An aspartate is the landmark of this site. It sits in a target loop just ahead of a cysteine and a second aspartate, so a binder here has to answer negative charge. The target is the ubiquitin-related modifier 1 homolog from Haematococcus lacustris, a member of the ubiquitin-like protein family. All structures and binding effects below come from computation; nothing was measured.

Target sequence: MVGMGRTTGTSGSAMRLKLELSGGLELLFGNKKVHELELGQRTSDAASGSGGEWTLGDLIPWVRDNLLTERPELFTKGNTVRPGILVLLNDCDWELSGMLDSVLHDGDVVTFISTLHGG

The binder is a 79-residue helical miniprotein.

Starting sequence: LSADAIGQANYLRNLVKEYVEKKRNGNDDERLKRITRTVFNKILRVYPEVDLRRLYREIYEEVGDQGVLDLYEEFAAEQ

That landmark is D91. In the starting model, the binder's helix 2 brings R31, R34 and T38 to it, with K42 and R45 further along near D93 and E95. Helix 1 lays Q8 and Y11 over a less polar patch around L86, I113 and T115. Each round below changes the best design so far, "the parent".

## Round 1: Y11E + R31K + R45Y

On helix 1, Y11 packs against L86, I113 and T115. On helix 2, R31 forms salt bridges with E20 and D91, and R45 does so with D93 and E95. The trio is predicted to impair binding severely, so the parent stays. The model no longer places the binder dependably, leaving no new contacts to read. E11 probably hurts by putting a charge on a mostly nonpolar patch, though the three mutations can't be separated.

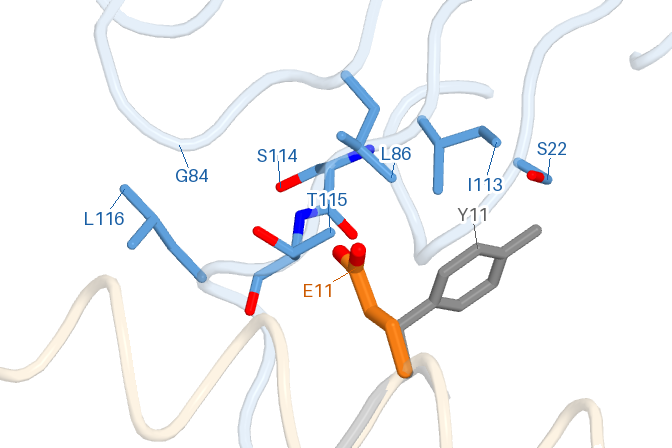
Y11E laid onto the parent's pose, with the old side chain in gray, the new one in orange and target residues including L86, I113 and T115 in blue. In every panel, a dashed line is a polar contact in that particular model; some don't hold up in repeat predictions, and the text doesn't count them.

## Round 2: N14D + R31N + I35V

N14 has no steady contact with the target. R31 pairs with E20 and D91, while I35, also on helix 2, rests on L88 and D91. Binding is predicted to be strongly impaired, and the parent is kept. Again there is no trustworthy placement. N31 is neutral and can't form R31's salt bridges, which is a likely part of the loss.

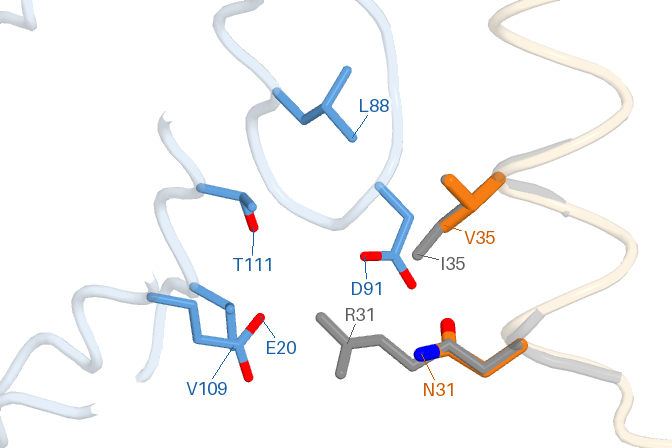
R31N and I35V laid onto the parent's pose, near the target's E20, L88 and D91.

## Round 3: N10S + R31N

N10, on helix 1, makes no lasting contact; R31 is the double salt-bridger again. This pair, too, is predicted to impair binding by a wide margin, and the parent holds. The new pose is unreliable. Since N10 touches nothing steadily, the missing charge at 31 is the likelier culprit, but the pair was never split.

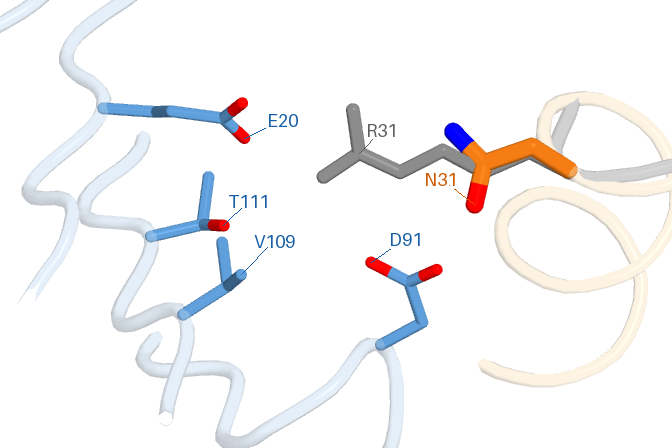
R31N laid onto the parent's pose, near the target's E20 and D91.

## Round 4: D4E + G7A + R45K

Near the start of helix 1, D4 only grazes P83, G84 and L116, and G7 lightly meets T115. R45 bridges D93 and E95. The combination is predicted to impair binding heavily; the parent remains. No dependable interface emerges. K45 keeps the positive charge, so charge loss at 45 can't be the explanation, and the contacts don't say which mutation is to blame.

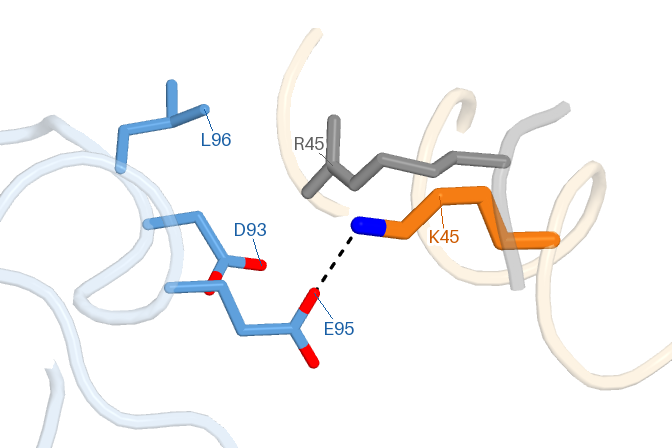
R45K, near the target's D93 and E95.

## Round 5: I35V + V39L

I35 packs on L88 and D91; V39, one turn further along helix 2, just brushes L86. Predicted binding is much weaker with both changed, so neither is carried forward. The binder's placement becomes uncertain. Valine is smaller than isoleucine and may fill the space by L88 less well, but V39L could contribute too.

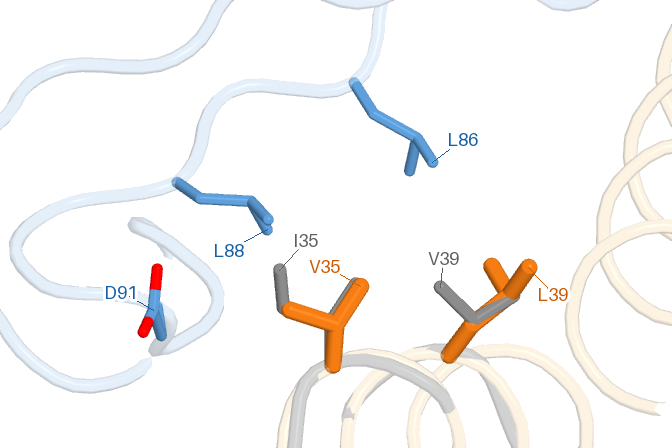
I35V and V39L laid onto the parent's pose, near the target's L86, L88 and D91.

## Round 6: N14M + R34L

N14 still contacts nothing steadily, while R34 both packs on D91 and forms a salt bridge with it. The pair is predicted to impair binding greatly, and the parent survives. The model offers no reliable pose. Leucine can't pair with an aspartate's charge, which makes R34L the natural suspect, though N14M came with it.

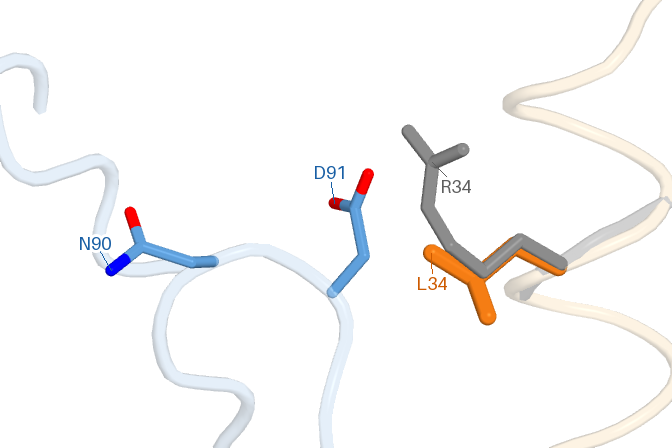
R34L laid onto the parent's pose, near the target's N90 and D91.

## Round 7: D4Y + Q8H

D4 makes only slight contact with P83, G84 and L116. Q8, one turn along helix 1, packs on L86. Together the mutations are predicted to improve binding by a large margin, and this design becomes the parent. Y4 now packs firmly on P83, G84 and L116, and H8 shifts to T115. Y11 gives up L86 and T115 but gains an H-bond to S22. A broad aromatic ring plausibly suits the P83 and L116 surface better than a small acid, but Q8H shares the credit.

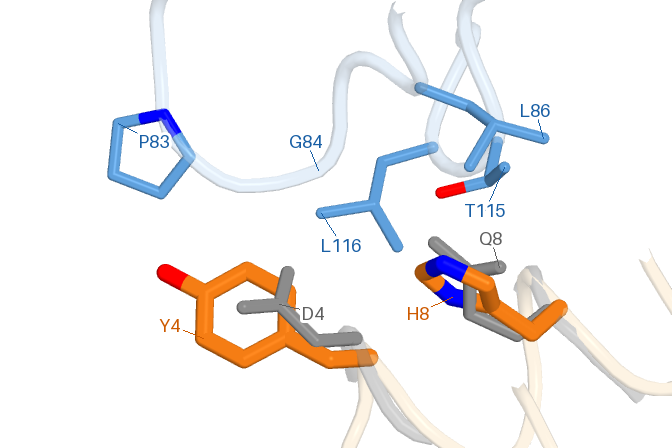
D4Y and Q8H, near the target's P83, G84, L86, T115 and L116.

## Round 8: Y4A + V39L

Y4 covers P83, G84 and L116, and V39 lightly touches L86. Changing both is predicted to impair binding, clearly though not drastically, so the parent keeps its tyrosine and valine. A4 retains only a faint touch on L116, while L39 meets L86 much as V39 did. The lost aromatic surface at 4 is therefore the likelier cause.

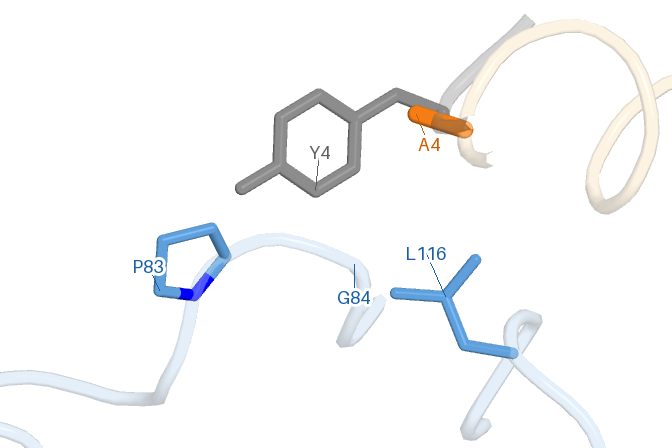
Y4A, near the target's P83, G84 and L116.

## Round 9: Y11I + K42R

Y11 H-bonds to S22 and packs on I113. K42, on helix 2, packs on L86 and forms salt bridges with D93 and E95. The pair is predicted to impair binding, again plainly rather than severely, and the parent stands. R42 keeps its partners and adds packing on D93. I11 packs on L86, I113 and S114 but has no hydroxyl to H-bond with S22, a probable cost. Y4 and H8 also lose contacts.

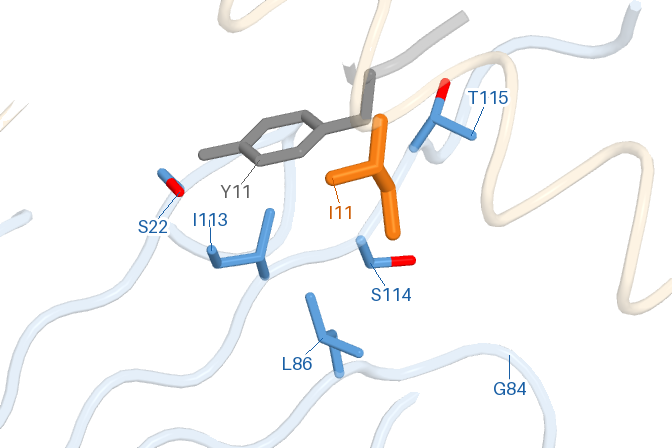
Y11I, near the target's S22, L86, I113 and S114.

## Round 10: G7A + T38S

G7 skims T115. T38 H-bonds to the backbone of D91 and packs on C92 and D93. This pair is predicted to impair binding strongly; the parent is unchanged. A7 actually gains packing on T115 and L116, and S38 keeps the H-bond but loses the packing. Serine lacks threonine's methyl group, which may explain that. Y11's H-bond to S22 and K42's salt bridge with E95 also vanish.

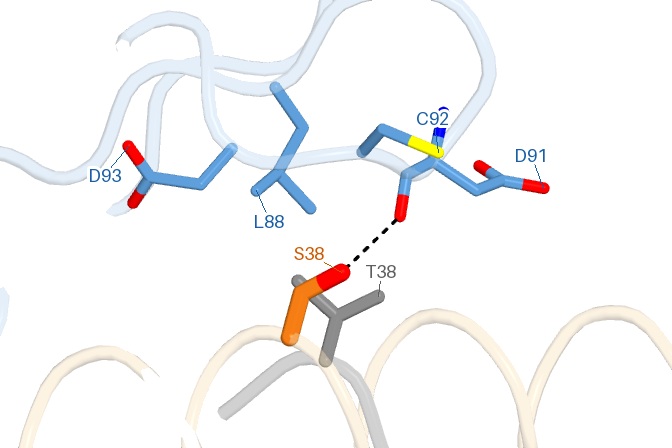
T38S, near the target's D91, C92 and D93.

## Round 11: H8L + V39I

H8 packs on T115, and V39 has its light touch on L86. With both replaced, binding is predicted to improve, and L8 and I39 enter the parent. L8 packs on L86 as well as T115, I39 reaches lightly to I113 too, and Y11 adds packing on S22 and G23. Extra nonpolar surface near L86 is a reasonable explanation, with the credit shared.

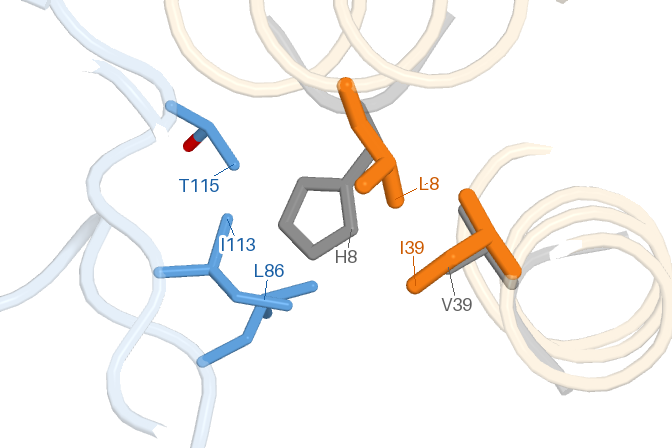
H8L and V39I, near the target's L86, I113 and T115.

## Round 12: Y11I + R31D

Y11 now H-bonds to S22 and packs on S22, G23 and I113; R31 bridges E20 and D91. The double mutation is predicted to impair binding severely, so the parent remains. The binder settles in a different pose, where I11 has only loose contacts and D31 pairs with the target's K18 while sitting close to E20. Reversing the charge at 31 puts like beside like, a probable reason for the shift.

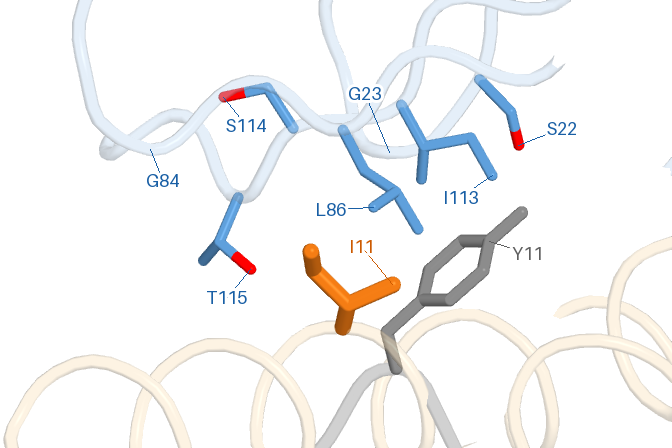
Y11I, near the target's S22, G23, L86 and I113.

## Round 13: T38I + I39W + R45I

T38 H-bonds to the backbone of D91 and packs on D93, I39 lightly touches L86 and I113, and R45 forms a salt bridge with D93. The triple is predicted to be far weaker, and the parent is retained. No clear pose remains. Isoleucine can neither replace the H-bond at 38 nor the charge at 45, so either could matter; W39 may add bulk trouble.

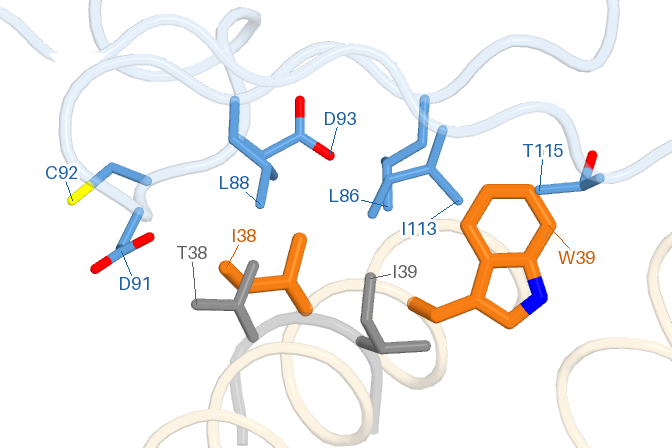
T38I and I39W, near the target's L86, D91, D93 and I113.

## Round 14: R31H + R34K + R45Y

These three arginines carry salt bridges: R31 to E20 and D91, R34 to D91, and R45 to D93. Replacing them all is predicted to impair binding drastically; the parent keeps its arginines. The interface can't be modelled with confidence. Weakened positive charge opposite an acidic surface is the simple reading, although K34 preserves its share.

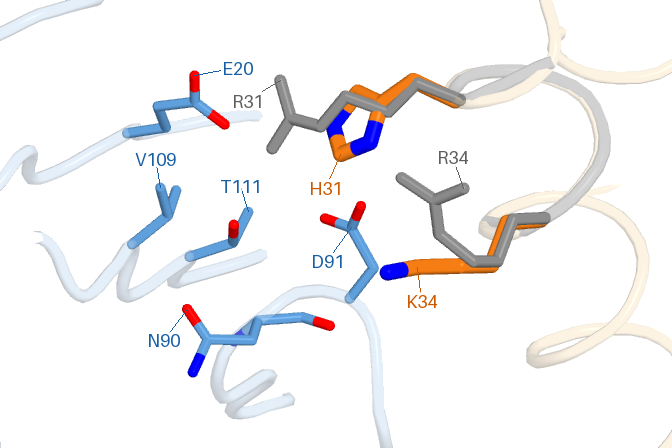
R31H and R34K laid onto the parent's pose, near the target's E20 and D91.

## Round 15: I6E + D28P + V46H

I6 on helix 1, D28 in the loop between the helices and V46 late in helix 2 all lack steady contacts. The set is predicted to leave binding about the same, so the parent isn't replaced. H46 gains an H-bond to E95 and packs on it, and I35 adds L88. Meanwhile L8 loses T115, and Y11 trades S22 and G23 packing for T115. Gains and losses may simply offset.

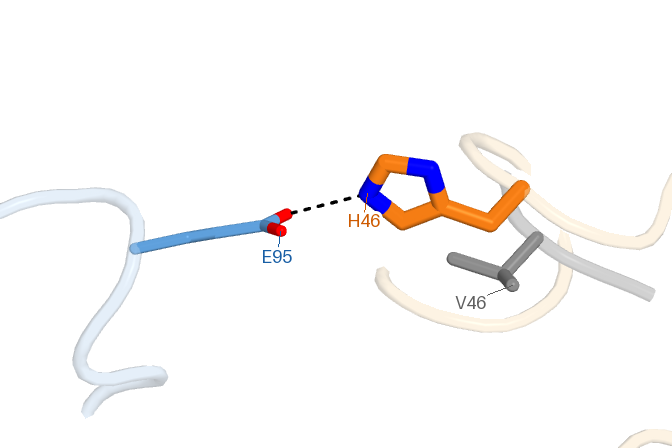
V46H, near the target's E95.

## Round 16: A3R + G7I + K42I

A3 and G7 make slight contacts at T115, A3 also reaching L116. K42 packs on L86 and bridges D93 and E95. Binding is predicted to be impaired very strongly, and the parent persists. The pose is lost. I42 can still be greasy beside L86 but offers nothing polar to the two acids, a likely part of the problem.

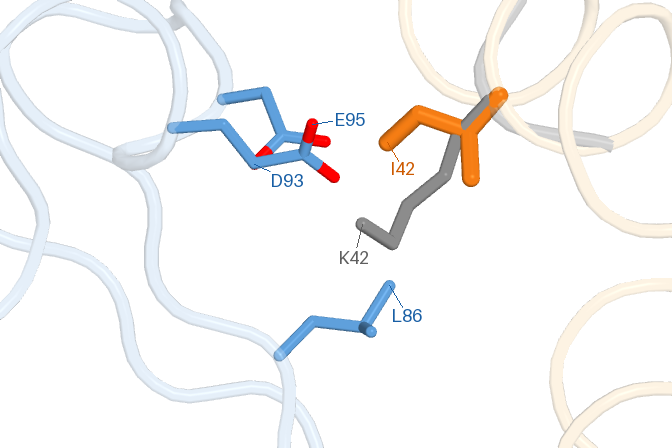
K42I laid onto the parent's pose, near the target's L86, D93 and E95.

## Round 17: G7A + Y11I

G7 lightly touches T115; Y11 H-bonds to S22 and packs on S22, G23 and I113. The pair is predicted to impair binding severely, leaving the parent as it was. A7 packs on T115 and I11 on I113 and T115, but L8 loses T115 and the S22 H-bond is gone. Isoleucine's missing hydroxyl again fits the loss, with G7A unseparated.

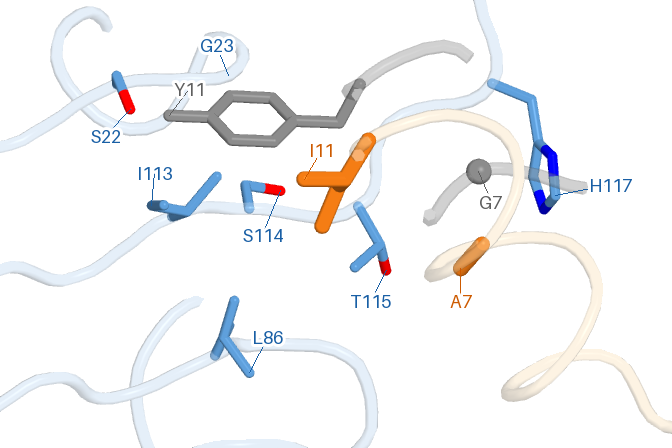
G7A and Y11I, near the target's S22, G23, I113 and T115.

## Round 18: D28P + K42H + V46H

D28 and V46 have no steady contacts, while K42 packs on L86 and bridges D93 and E95. The trio is predicted to improve binding, and all three mutations join the parent. H42 still packs on L86 and H-bonds to D93; H46 H-bonds to E95 and packs on it. T38 adds L88. Histidine can pair a ring with polar groups, which suits this mixed surface, but no single mutation earns the credit.

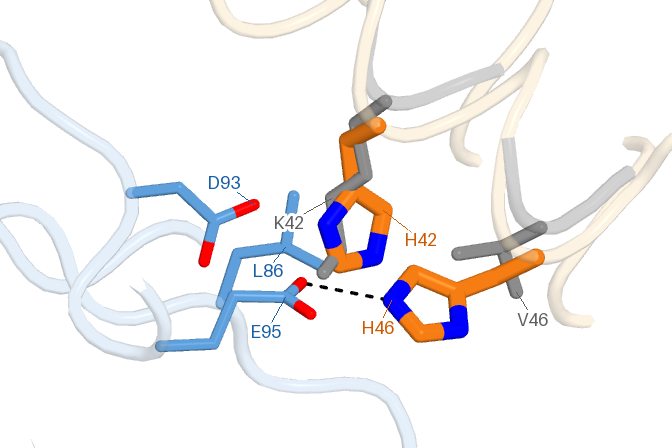
K42H and V46H, near the target's L86, D93 and E95.

## Round 19: N10Y + Y11N + I39R

N10 has no steady contact, Y11 H-bonds to S22 and packs on S22, G23 and I113, and I39 lightly touches L86 and I113. The triple is predicted to impair binding greatly, so the parent stays. The model gives no firm placement. N11 lacks the aromatic ring, and R39 brings charge to a nonpolar spot; either could contribute.

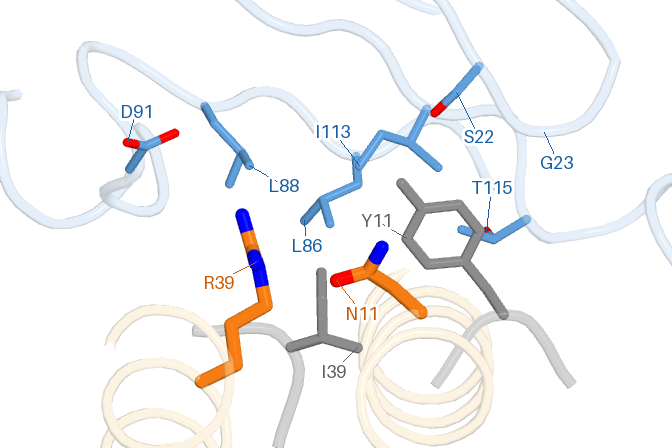
Y11N and I39R, near the target's S22, L86 and I113.

## What this target wants

The design from round 18 finishes as the best, predicted to bind far better than the start.

Final sequence: LSAYAIGLANYLRNLVKEYVEKKRNGNPDERLKRITRTIFNHILRHYPEVDLRRLYREIYEEVGDQGVLDLYEEFAAEQ

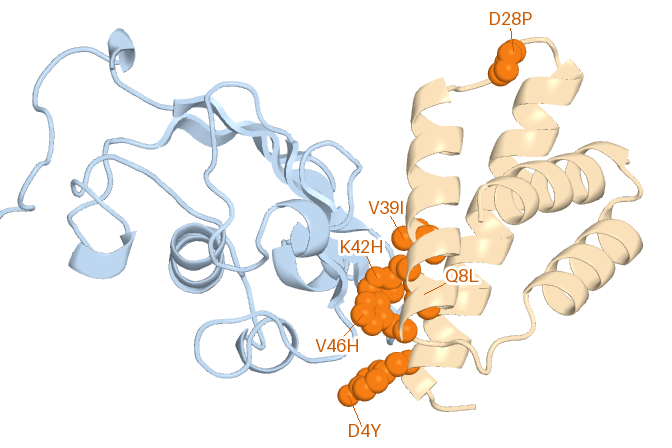
The whole final complex, with the target in pale blue, the binder in pale orange and the side chains that differ from the start as orange spheres.

The predictions favor a binder with two faces. Helix 2 should meet the acidic stretch of E20, D91, D93 and E95. Keep arginine at 31, 34 and 45: every replacement tried there lands in a much weaker design, even lysine, though always alongside other mutations. Threonine at 38 looks worth keeping for its H-bond to the D91 backbone and its packing. Positions 42 and 46 accept histidine beside D93 and E95, yet H46 also appears in the round that changes nothing, so its own value is unsettled.

Helix 1 should cover the less polar side. An aromatic residue at 4 suits P83, G84 and L116, and leucine at 8 suits L86 and T115. Tyrosine at 11 combines packing on I113 with an H-bond to S22; glutamate, asparagine and isoleucine all appear in weaker designs. Isoleucine is the safer choice at 35, and a modest aliphatic at 39, where tryptophan and arginine coincide with large losses.

Avoid acids facing E20 or D91, and treat G7 with caution: alanine gains contacts there, yet every design that changes it is predicted to be much weaker, for reasons the contacts don't reveal.